A nanobody against 3-demethylubiquinone-9 3-methyltransferase

Let's begin on the surface that the nanobody covered. On this face of 3-demethylubiquinone-9 3-methyltransferase, strands carrying aromatic and aliphatic side chains lay beside a helix and a short loop, both offering tyrosine and lysine.

Here is the target: MDSARVHNFTFNEAISFMVHCEMQEEIDYYWGKLSADPKAEQCGWLKDKYGLSWQIVPTVMEEMLRDRDKKRLARVTEAFLKMKKFDIEVLKKAYKGESGA

And here is the starting binder: QVQLVESGGGLVQAGGSLRLSCAASGRTFSIAAVGWFRQAPGKEREIVGAIDWSSGGTYYADSVRGRVTISRDYAQNTVYLQMNSLKPEDTAVYYCAALELYPSESSRYGDPFDYWGQGTQVTVSS

Predicted starting complex, target first:
């Protein structure tokens, strides 16, 4: 459910390497550099040409997922479940809501 | 820039063991991962395994599962590939490679790994 709290699974083929990015430009860079299998792209995950799995995640998203506000968490969760590569601005808008607070 | 130098290759009998070393120098503070690869004559280069530099988590290809171990010496910027129960099929040139976080002067395009060593030959005789 809250995947940010369960990182290091002990699955052999499910073990992934992680890149933490502060800015969209970094996410875009690593996504373009590493992703080699469009079918593997989901919720920040990608697979490179060697079959190695990676997660490219924004640092701000980890903070959002720790929030106790059920409405904010639900909105962010709904947004990222629809993404392949993470979009920081879309995540921020979902977190804050359109009208803000 | 990062420079990588492999060592420890050689001729070994089937069933034997070798430990390869990958010494990193230069801007090593930005290394995110180190991978071991091999390429036999006439074949494409394949991953043997990799290690996440910060967490120490490892990945091993099915072809070597149970026979290799990757470890790191964080203080010496060195990664090891311990290979046991070697088979003639393991004969190849072995390379280490590194992925750099926040690259400022990456020298490679089209490959996830930015820096590569020169390779060390491992020959397993039957």
């Amino acid at each position: 459910m809250d995947s940010a709290r369960v990182h290091n699974f002990t699955f052999n083929e499910a073990i992934s390497f992680m890149v933490h990015c502060e800015m969209q430009e970094e996410i875009d860079y690593y996504w373009g550099k590493l992703s080699a299998d469009p079918k593997a792209e989901q919720c920040g995950w990608l697979k490179d040409k060697y079959g190695l799995s990676w997660q490219i995640v924004p640092t701000v998203m980890e903070e959002m997922l720790r929030d106790r506000d059920k409405k904010r968490l639900a909105r962010v969760t709904e947004a990222f479940l629809k993404m392949k590569k993470f979009d920081i601005e879309v995540l921020k808008k979902a977190y804050k809501g359109e009208s803000g607070a | 820039q990062v420079q990588l130098v492999e060592s420890g290759g050689g001729l070994v009998q089937a069933g034997g063991s070798l430990r390869l070393s990958c010494a990193a120098s230069g801007r090593t503070f930005s290394i995110a991962a180190v991978g071991w690869f091999r390429q036999a004559p006439g074949k494409e280069r394949e991953i043997v395994g990799a290690i996440d530099w910060s967490s120490g988590g490892t990945y091993y290809a099915d072809s070597v599962r149970g026979r290799v171990t990757i470890s790191r010496d964080y203080a010496q910027n060195t990664v090891y590939l311990q290979m046991n129960s070697l088979k003639p099929e393991d004969t190849a040139v072995y390379y280490c490679a590194a992925l750099e976080l926040y690259p400022s002067e990456s020298s490679r395009y089209g490959d996830p790994f930015d820096y590569w060593g020169q390779g060390t030959q491992v020959t397993v005789s039957s």

Every structure and outcome you will meet was computed, by predicting the complex and assessing its interface, and none was measured. Numbering runs sequentially along each chain, with no antibody scheme. Each variant was built on, and compared with, the best design up to that point, the current lead.

1. Think of Y59V/L99I as a predicted downgrade to binding. In the binder's CDR2, Y59 had rested on target strand residues F17 and L52, whereas valine met target I15. In CDR3, L99 had touched target K33 and W54, and isoleucine kept only W54. Either loss of packing could have mattered, and the starting design remained the current lead.

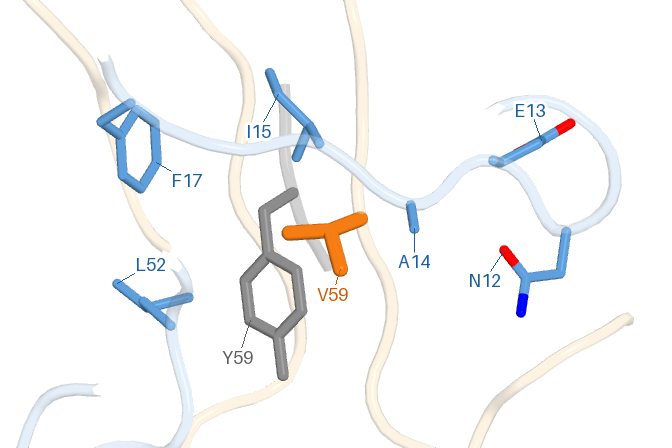
Y59V is shown near target I15, F17 and L52, with the old side chain gray, the new one orange and target residues blue. Throughout, dashed lines are the polar contacts of just the one model drawn; only those that persist from model to model count as bonds in the text.

2. Applied to the current lead, E100Q/D111Y strongly disfavored predicted binding, leaving no reliable pose. In CDR3, E100 had made a backbone hydrogen bond to target Y30, while D111 had formed a salt bridge with target K49 and a hydrogen bond with neighboring Y50. Both swaps removed a negative charge, and losing the bridge was one plausible cause.

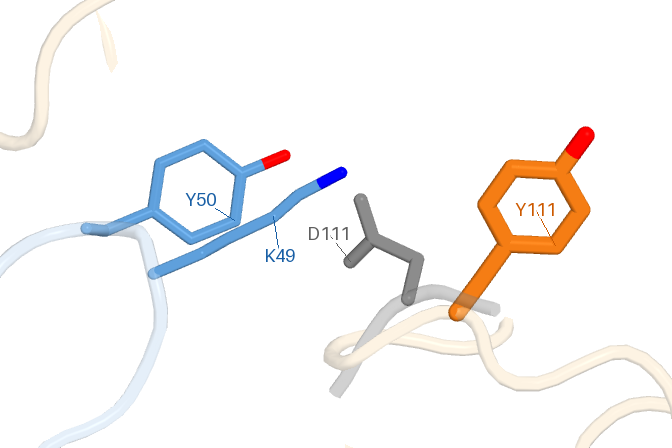
D111Y is shown with target K49 and Y50.

3. Per the model, binding after L99K/Y102F moved sharply downward, and the binder could not be placed with confidence. Lysine put a charge where leucine had lain against target W54 and the positive K33. Further along CDR3, phenylalanine lacked the hydroxyl with which Y102 had bonded to the backbone of target H20. Either might have hurt.

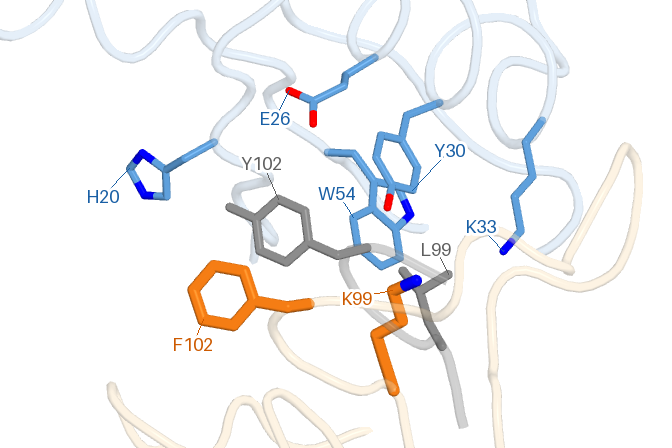
L99K/Y102F is shown with target H20, E26, Y30, K33 and W54.

4. Think of G110A/D114S, both in CDR3, as a large downgrade to computed binding. Binder G110 had only grazed target K49, but D114 had formed a salt bridge with K33 on the target helix. Serine could not supply that charge, which may explain the result, although the new pose was too uncertain to interpret.

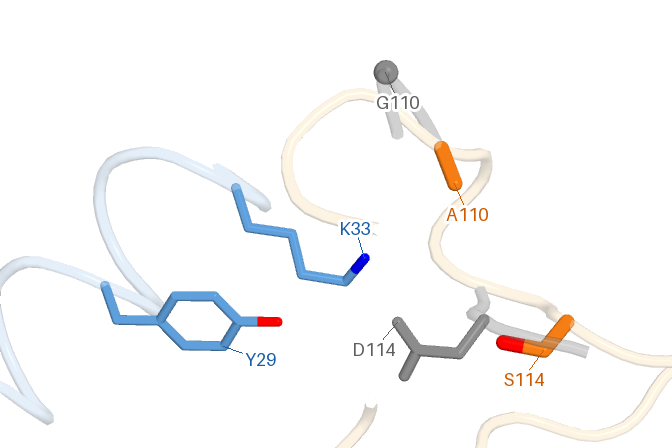
G110A/D114S is shown with target Y29 and K33.

5. Applied to the current lead, A33F/D111E favored predicted binding, and both swaps were carried forward. In CDR1, alanine had reached only target F17, while phenylalanine spanned F17, V19 and W54, apparently covering that hydrophobic patch better. Binder E111 kept the links to target K49 and Y50 and added a backbone hydrogen bond to K33. Nearby, binder Y109 settled against target G32, and binder G110 bonded backbone to backbone with target K33. Neither swap could claim the gain alone.

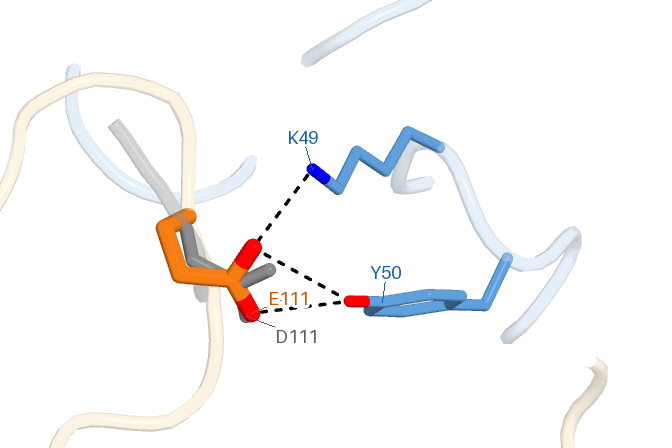
D111E is shown with target K49 and Y50.

6. Modelled binding after G110Q/D114G fell far below that of the current lead, with no trustworthy pose. Glutamine added bulk where the binder's backbone had bonded to target K33, and glycine removed the acid paired with that same lysine. Both swaps therefore threatened the hold on the helix.

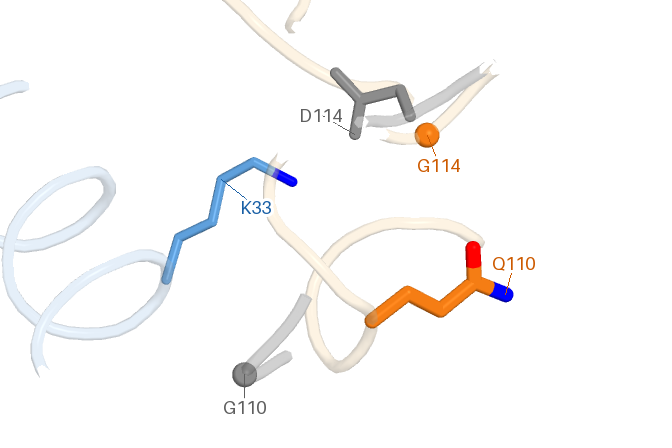
G110Q/D114G is laid onto the earlier design's pose beside target K33.

7. Think of Y102P/Y109F as a predicted upgrade, which became the current lead. Binder Y102 by now only brushed target Y30, as did the proline, and F109 kept the contact with target G32. Around them, binder L101 and P103 gained packing on target Y30, while backbone hydrogen bonds from binder L101 and G110 disappeared. Perhaps the more constrained CDR3 fitted the helix better, but the two swaps were not separated.

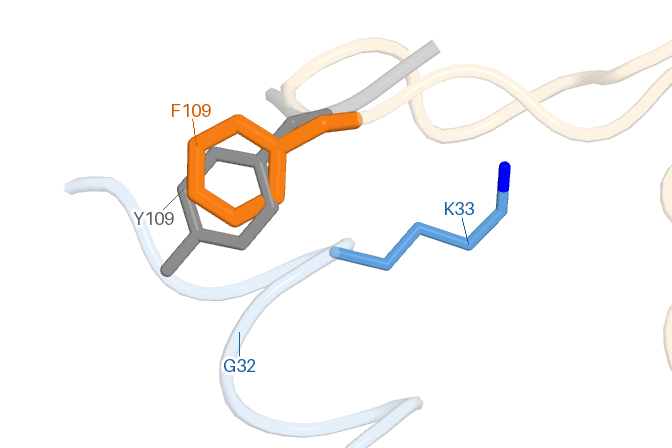
Y109F is shown with target G32 and K33.

8. Applied to the current lead, L101D/E111R heavily disfavored computed binding, and the pose became uncertain. Aspartate put a charge where the CDR3 leucine had nestled against target V19 and Y30. Arginine reversed the charge facing target K49. Burying an acid and bringing like charges together could each have been costly.

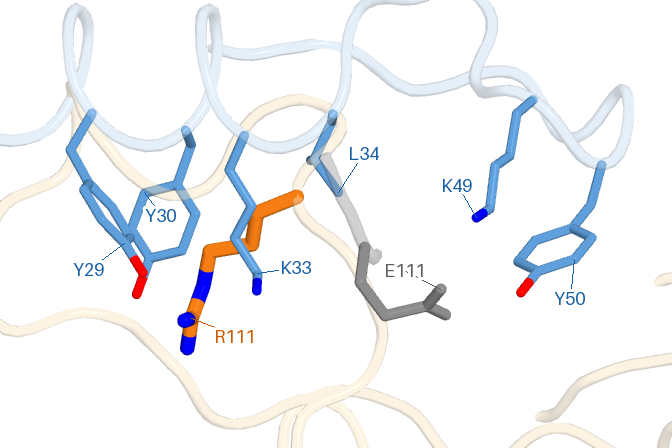
E111R is laid onto the earlier design's pose near target K33, K49 and Y50.

9. Per the model, binding after F33A/P102Y, which restored two starting residues, dropped steeply. Alanine kept target F17 but lost V19 and W54. Binder Y102 and L101 made backbone hydrogen bonds to target Y30, while L101 and P103 stopped packing against it. The recovered hydrogen bonds seemingly did not repay the lost nonpolar contact.

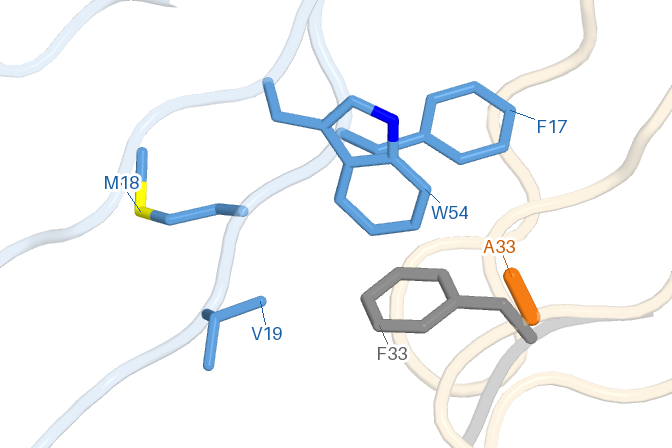
F33A is shown with target F17, M18, V19 and W54.

10. Think of P102Y/E111V as a major downgrade to expected binding, with no dependable placement of the binder. Valine could reproduce neither glutamate's salt bridge to target K49 nor its side-chain hydrogen bond to target Y50. Removing the proline may also have loosened CDR3.

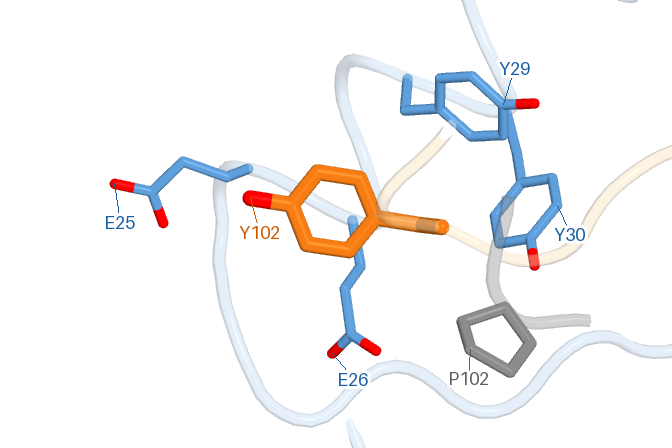
P102Y is shown with target E25, E26, Y29 and Y30.

11. Applied to the current lead, G110S favored predicted binding and was kept. The glycine had only skimmed target K33 and K49, serine made no consistent target contact, and binder P112 lost its packing on target L34. The contacts did not explain this gain. Serine might have steadied the loop, being less flexible than glycine.

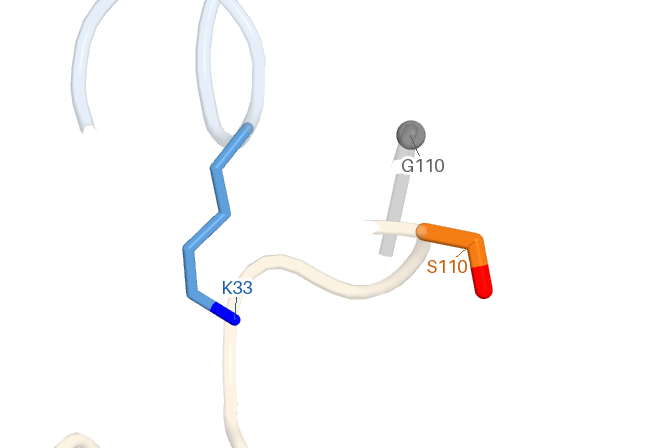
G110S is shown with target K33.

12. Computed binding after G57A/P112K moved far downward, and no clear pose emerged. G57 in CDR2 had hardly reached target F17, but P112 in CDR3 had sat against target D48, K49 and Y50. Replacing that compact ring with a long, positive side chain beside a target lysine was a possible source of trouble.

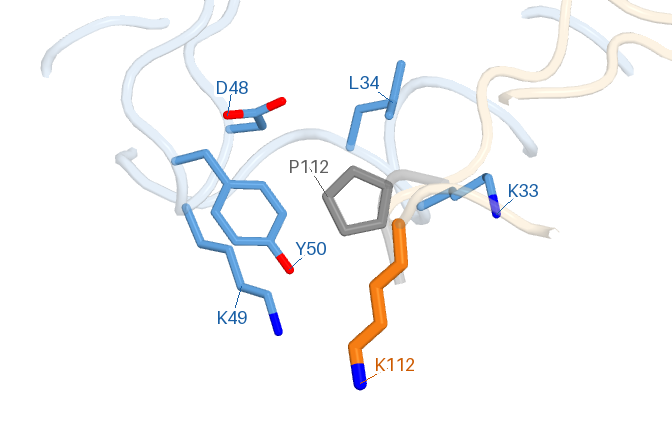
P112K is laid onto the earlier design's pose near target D48, K49 and Y50.

13. Think of D114F as a large predicted downgrade. The salt bridge to target K33 vanished and the binder adopted a different pose, with phenylalanine against target C43 and F80 and a backbone hydrogen bond to target Q55. Because this swap came alone, it suggested that the aspartate helped hold the binder at its original site.

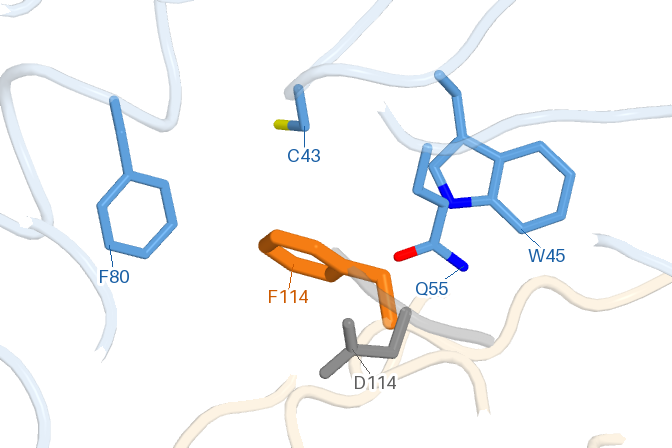
D114F is shown with target C43, W45, Q55 and F80, the old binder laid onto the new pose.

14. Applied to the current lead, F33W strongly disfavored modelled binding and left the pose unresolved. Phenylalanine had fitted against target F17, V19 and W54. Tryptophan was aromatic too, but its larger double ring probably did not suit the available space.

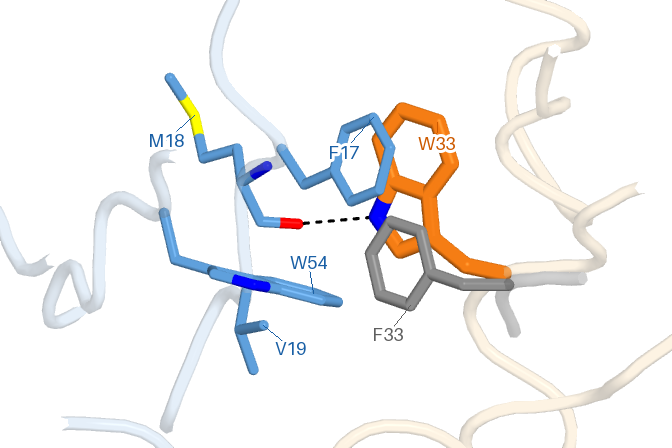
F33W is shown with target F17, M18, V19 and W54.

15. Per the model, binding after F33L/G57A declined sharply. Leucine retained target F17 and W54 but missed V19, while binder A57 remained at the fringe of target F17. The pose shifted. Binder E111 and P112 gained packing on target Y50 and L34, respectively, but binder A50, E100 and F109 lost their respective links to target F17, Y30 and Y29. Leucine may have lacked the ring's reach, though G57A could have contributed.

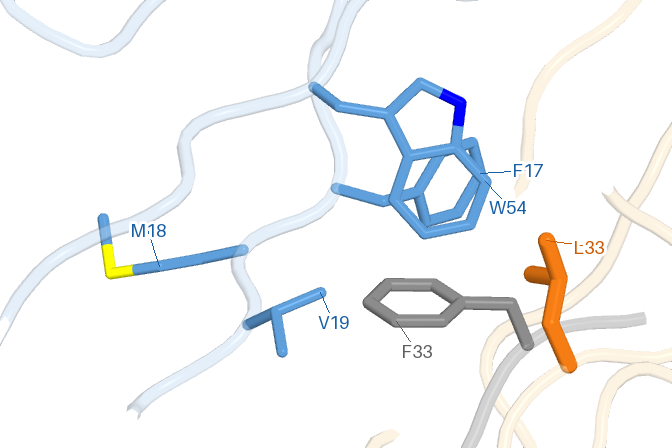
F33L is shown with target F17, M18, V19 and W54.

16. Think of F33W/F109M as a severe downgrade to predicted binding, without a credible pose. Flexible methionine replaced a ring that had lain along target Y29, G32 and K33. Since tryptophan alone had already been poorly tolerated over the strands, we learned little about the methionine.

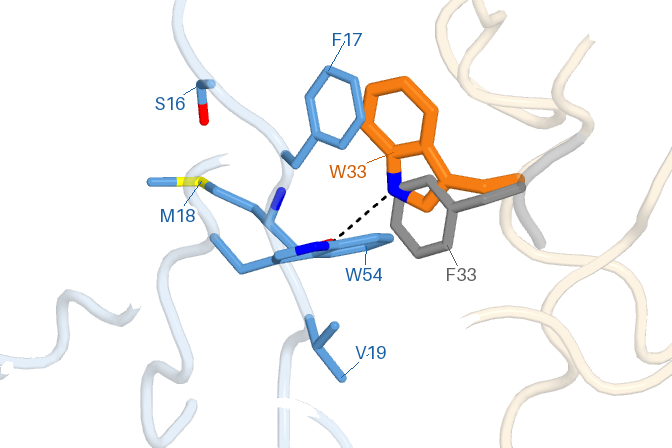
F33W is shown with target S16, F17, M18, V19 and W54.

17. Applied to the current lead, L99F/D114T greatly disfavored computed binding, and the binder's position became doubtful. Phenylalanine may have crowded the space that leucine had occupied beside target K33 and W54, while threonine gave up the charge paired with that lysine.

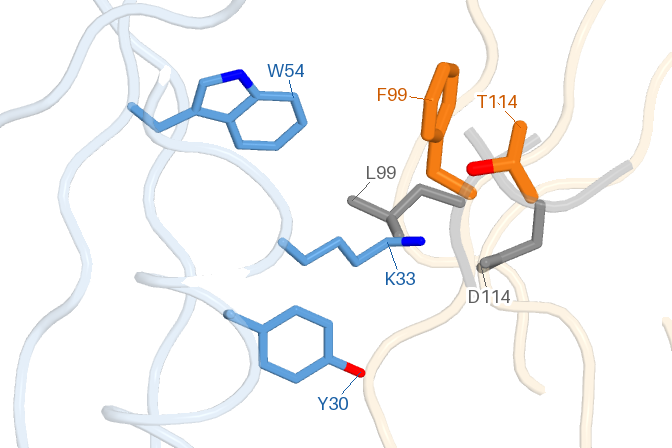
L99F/D114T is laid onto the earlier design's pose near target Y30, K33 and W54.

18. Modelled binding after G57Y/F109W moved downward. The tyrosine spread across target A14, I15, S16 and F17 and hydrogen-bonded to the backbone of I15. The tryptophan kept target Y29 but lost G32 and K33. The loss along the helix may have outweighed the added CDR2 contact, or the tyrosine may have carried a cost of its own.

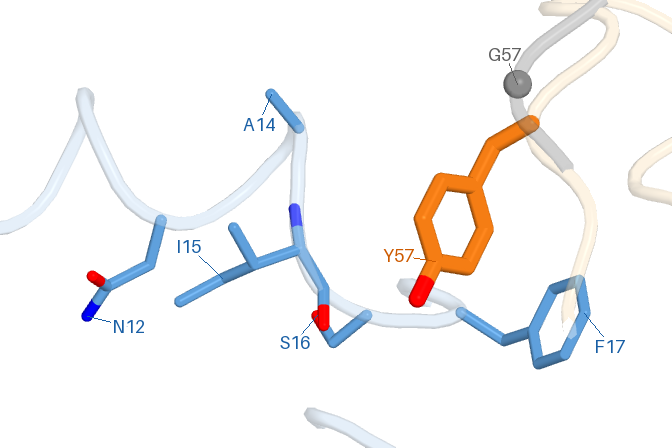
G57Y is shown with target N12, A14, I15, S16 and F17.

19. Think of I51V as a roughly neutral swap for predicted binding. Both isoleucine and valine at this CDR2 position scarcely met target F17, so trimming the side chain presumably changed little. The current lead stayed as it was.

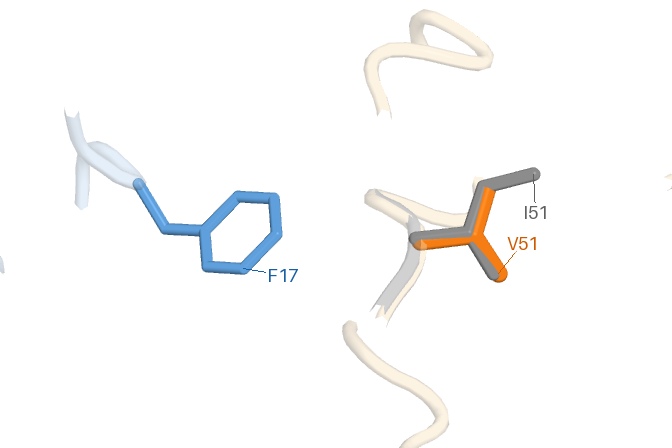
I51V is shown with target F17.

The best design overall was variant 11, which carried A33F/Y102P/Y109F/G110S/D111E and was predicted to bind far better than the start, with a confidently modelled interface.

Here is its sequence: QVQLVESGGGLVQAGGSLRLSCAASGRTFSIAFVGWFRQAPGKEREIVGAIDWSSGGTYYADSVRGRVTISRDYAQNTVYLQMNSLKPEDTAVYYCAALELPPSESSRFSEPFDYWGQGTQVTVSS

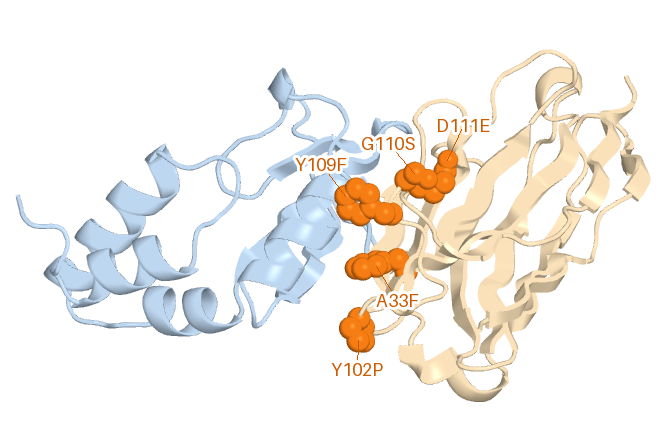
The whole final complex is shown with the target pale blue, the binder pale orange and side chains that differ from the start as orange spheres.

So what did this target want from a binder? Over the strands, the predictions favored well-fitted hydrophobic cover: phenylalanine at binder position 33 against target F17, V19 and W54, with binder Y59 on target F17 and L52, and binder L99 and F113 on target W54. Along the helix, they favored nonpolar packing from binder L101, P103 and F109, in a loop that also carried P102 and S110.

They also favored an acid for each of the target lysines at the site, with binder E111 facing K49 and binder D114 facing K33. Binder P112 and framework residues F37, I47 and W116 completed the cover around target Y50.

What the predictions argued against was removing either acid, putting charges into the nonpolar contacts, or trading binder F33 for something larger or smaller. Of those warnings, only D114F and F33W were tested alone, and the rest came from paired swaps. Extra contact alone did not ensure better predicted binding, and the favored design matched both the shape and the charge of this surface.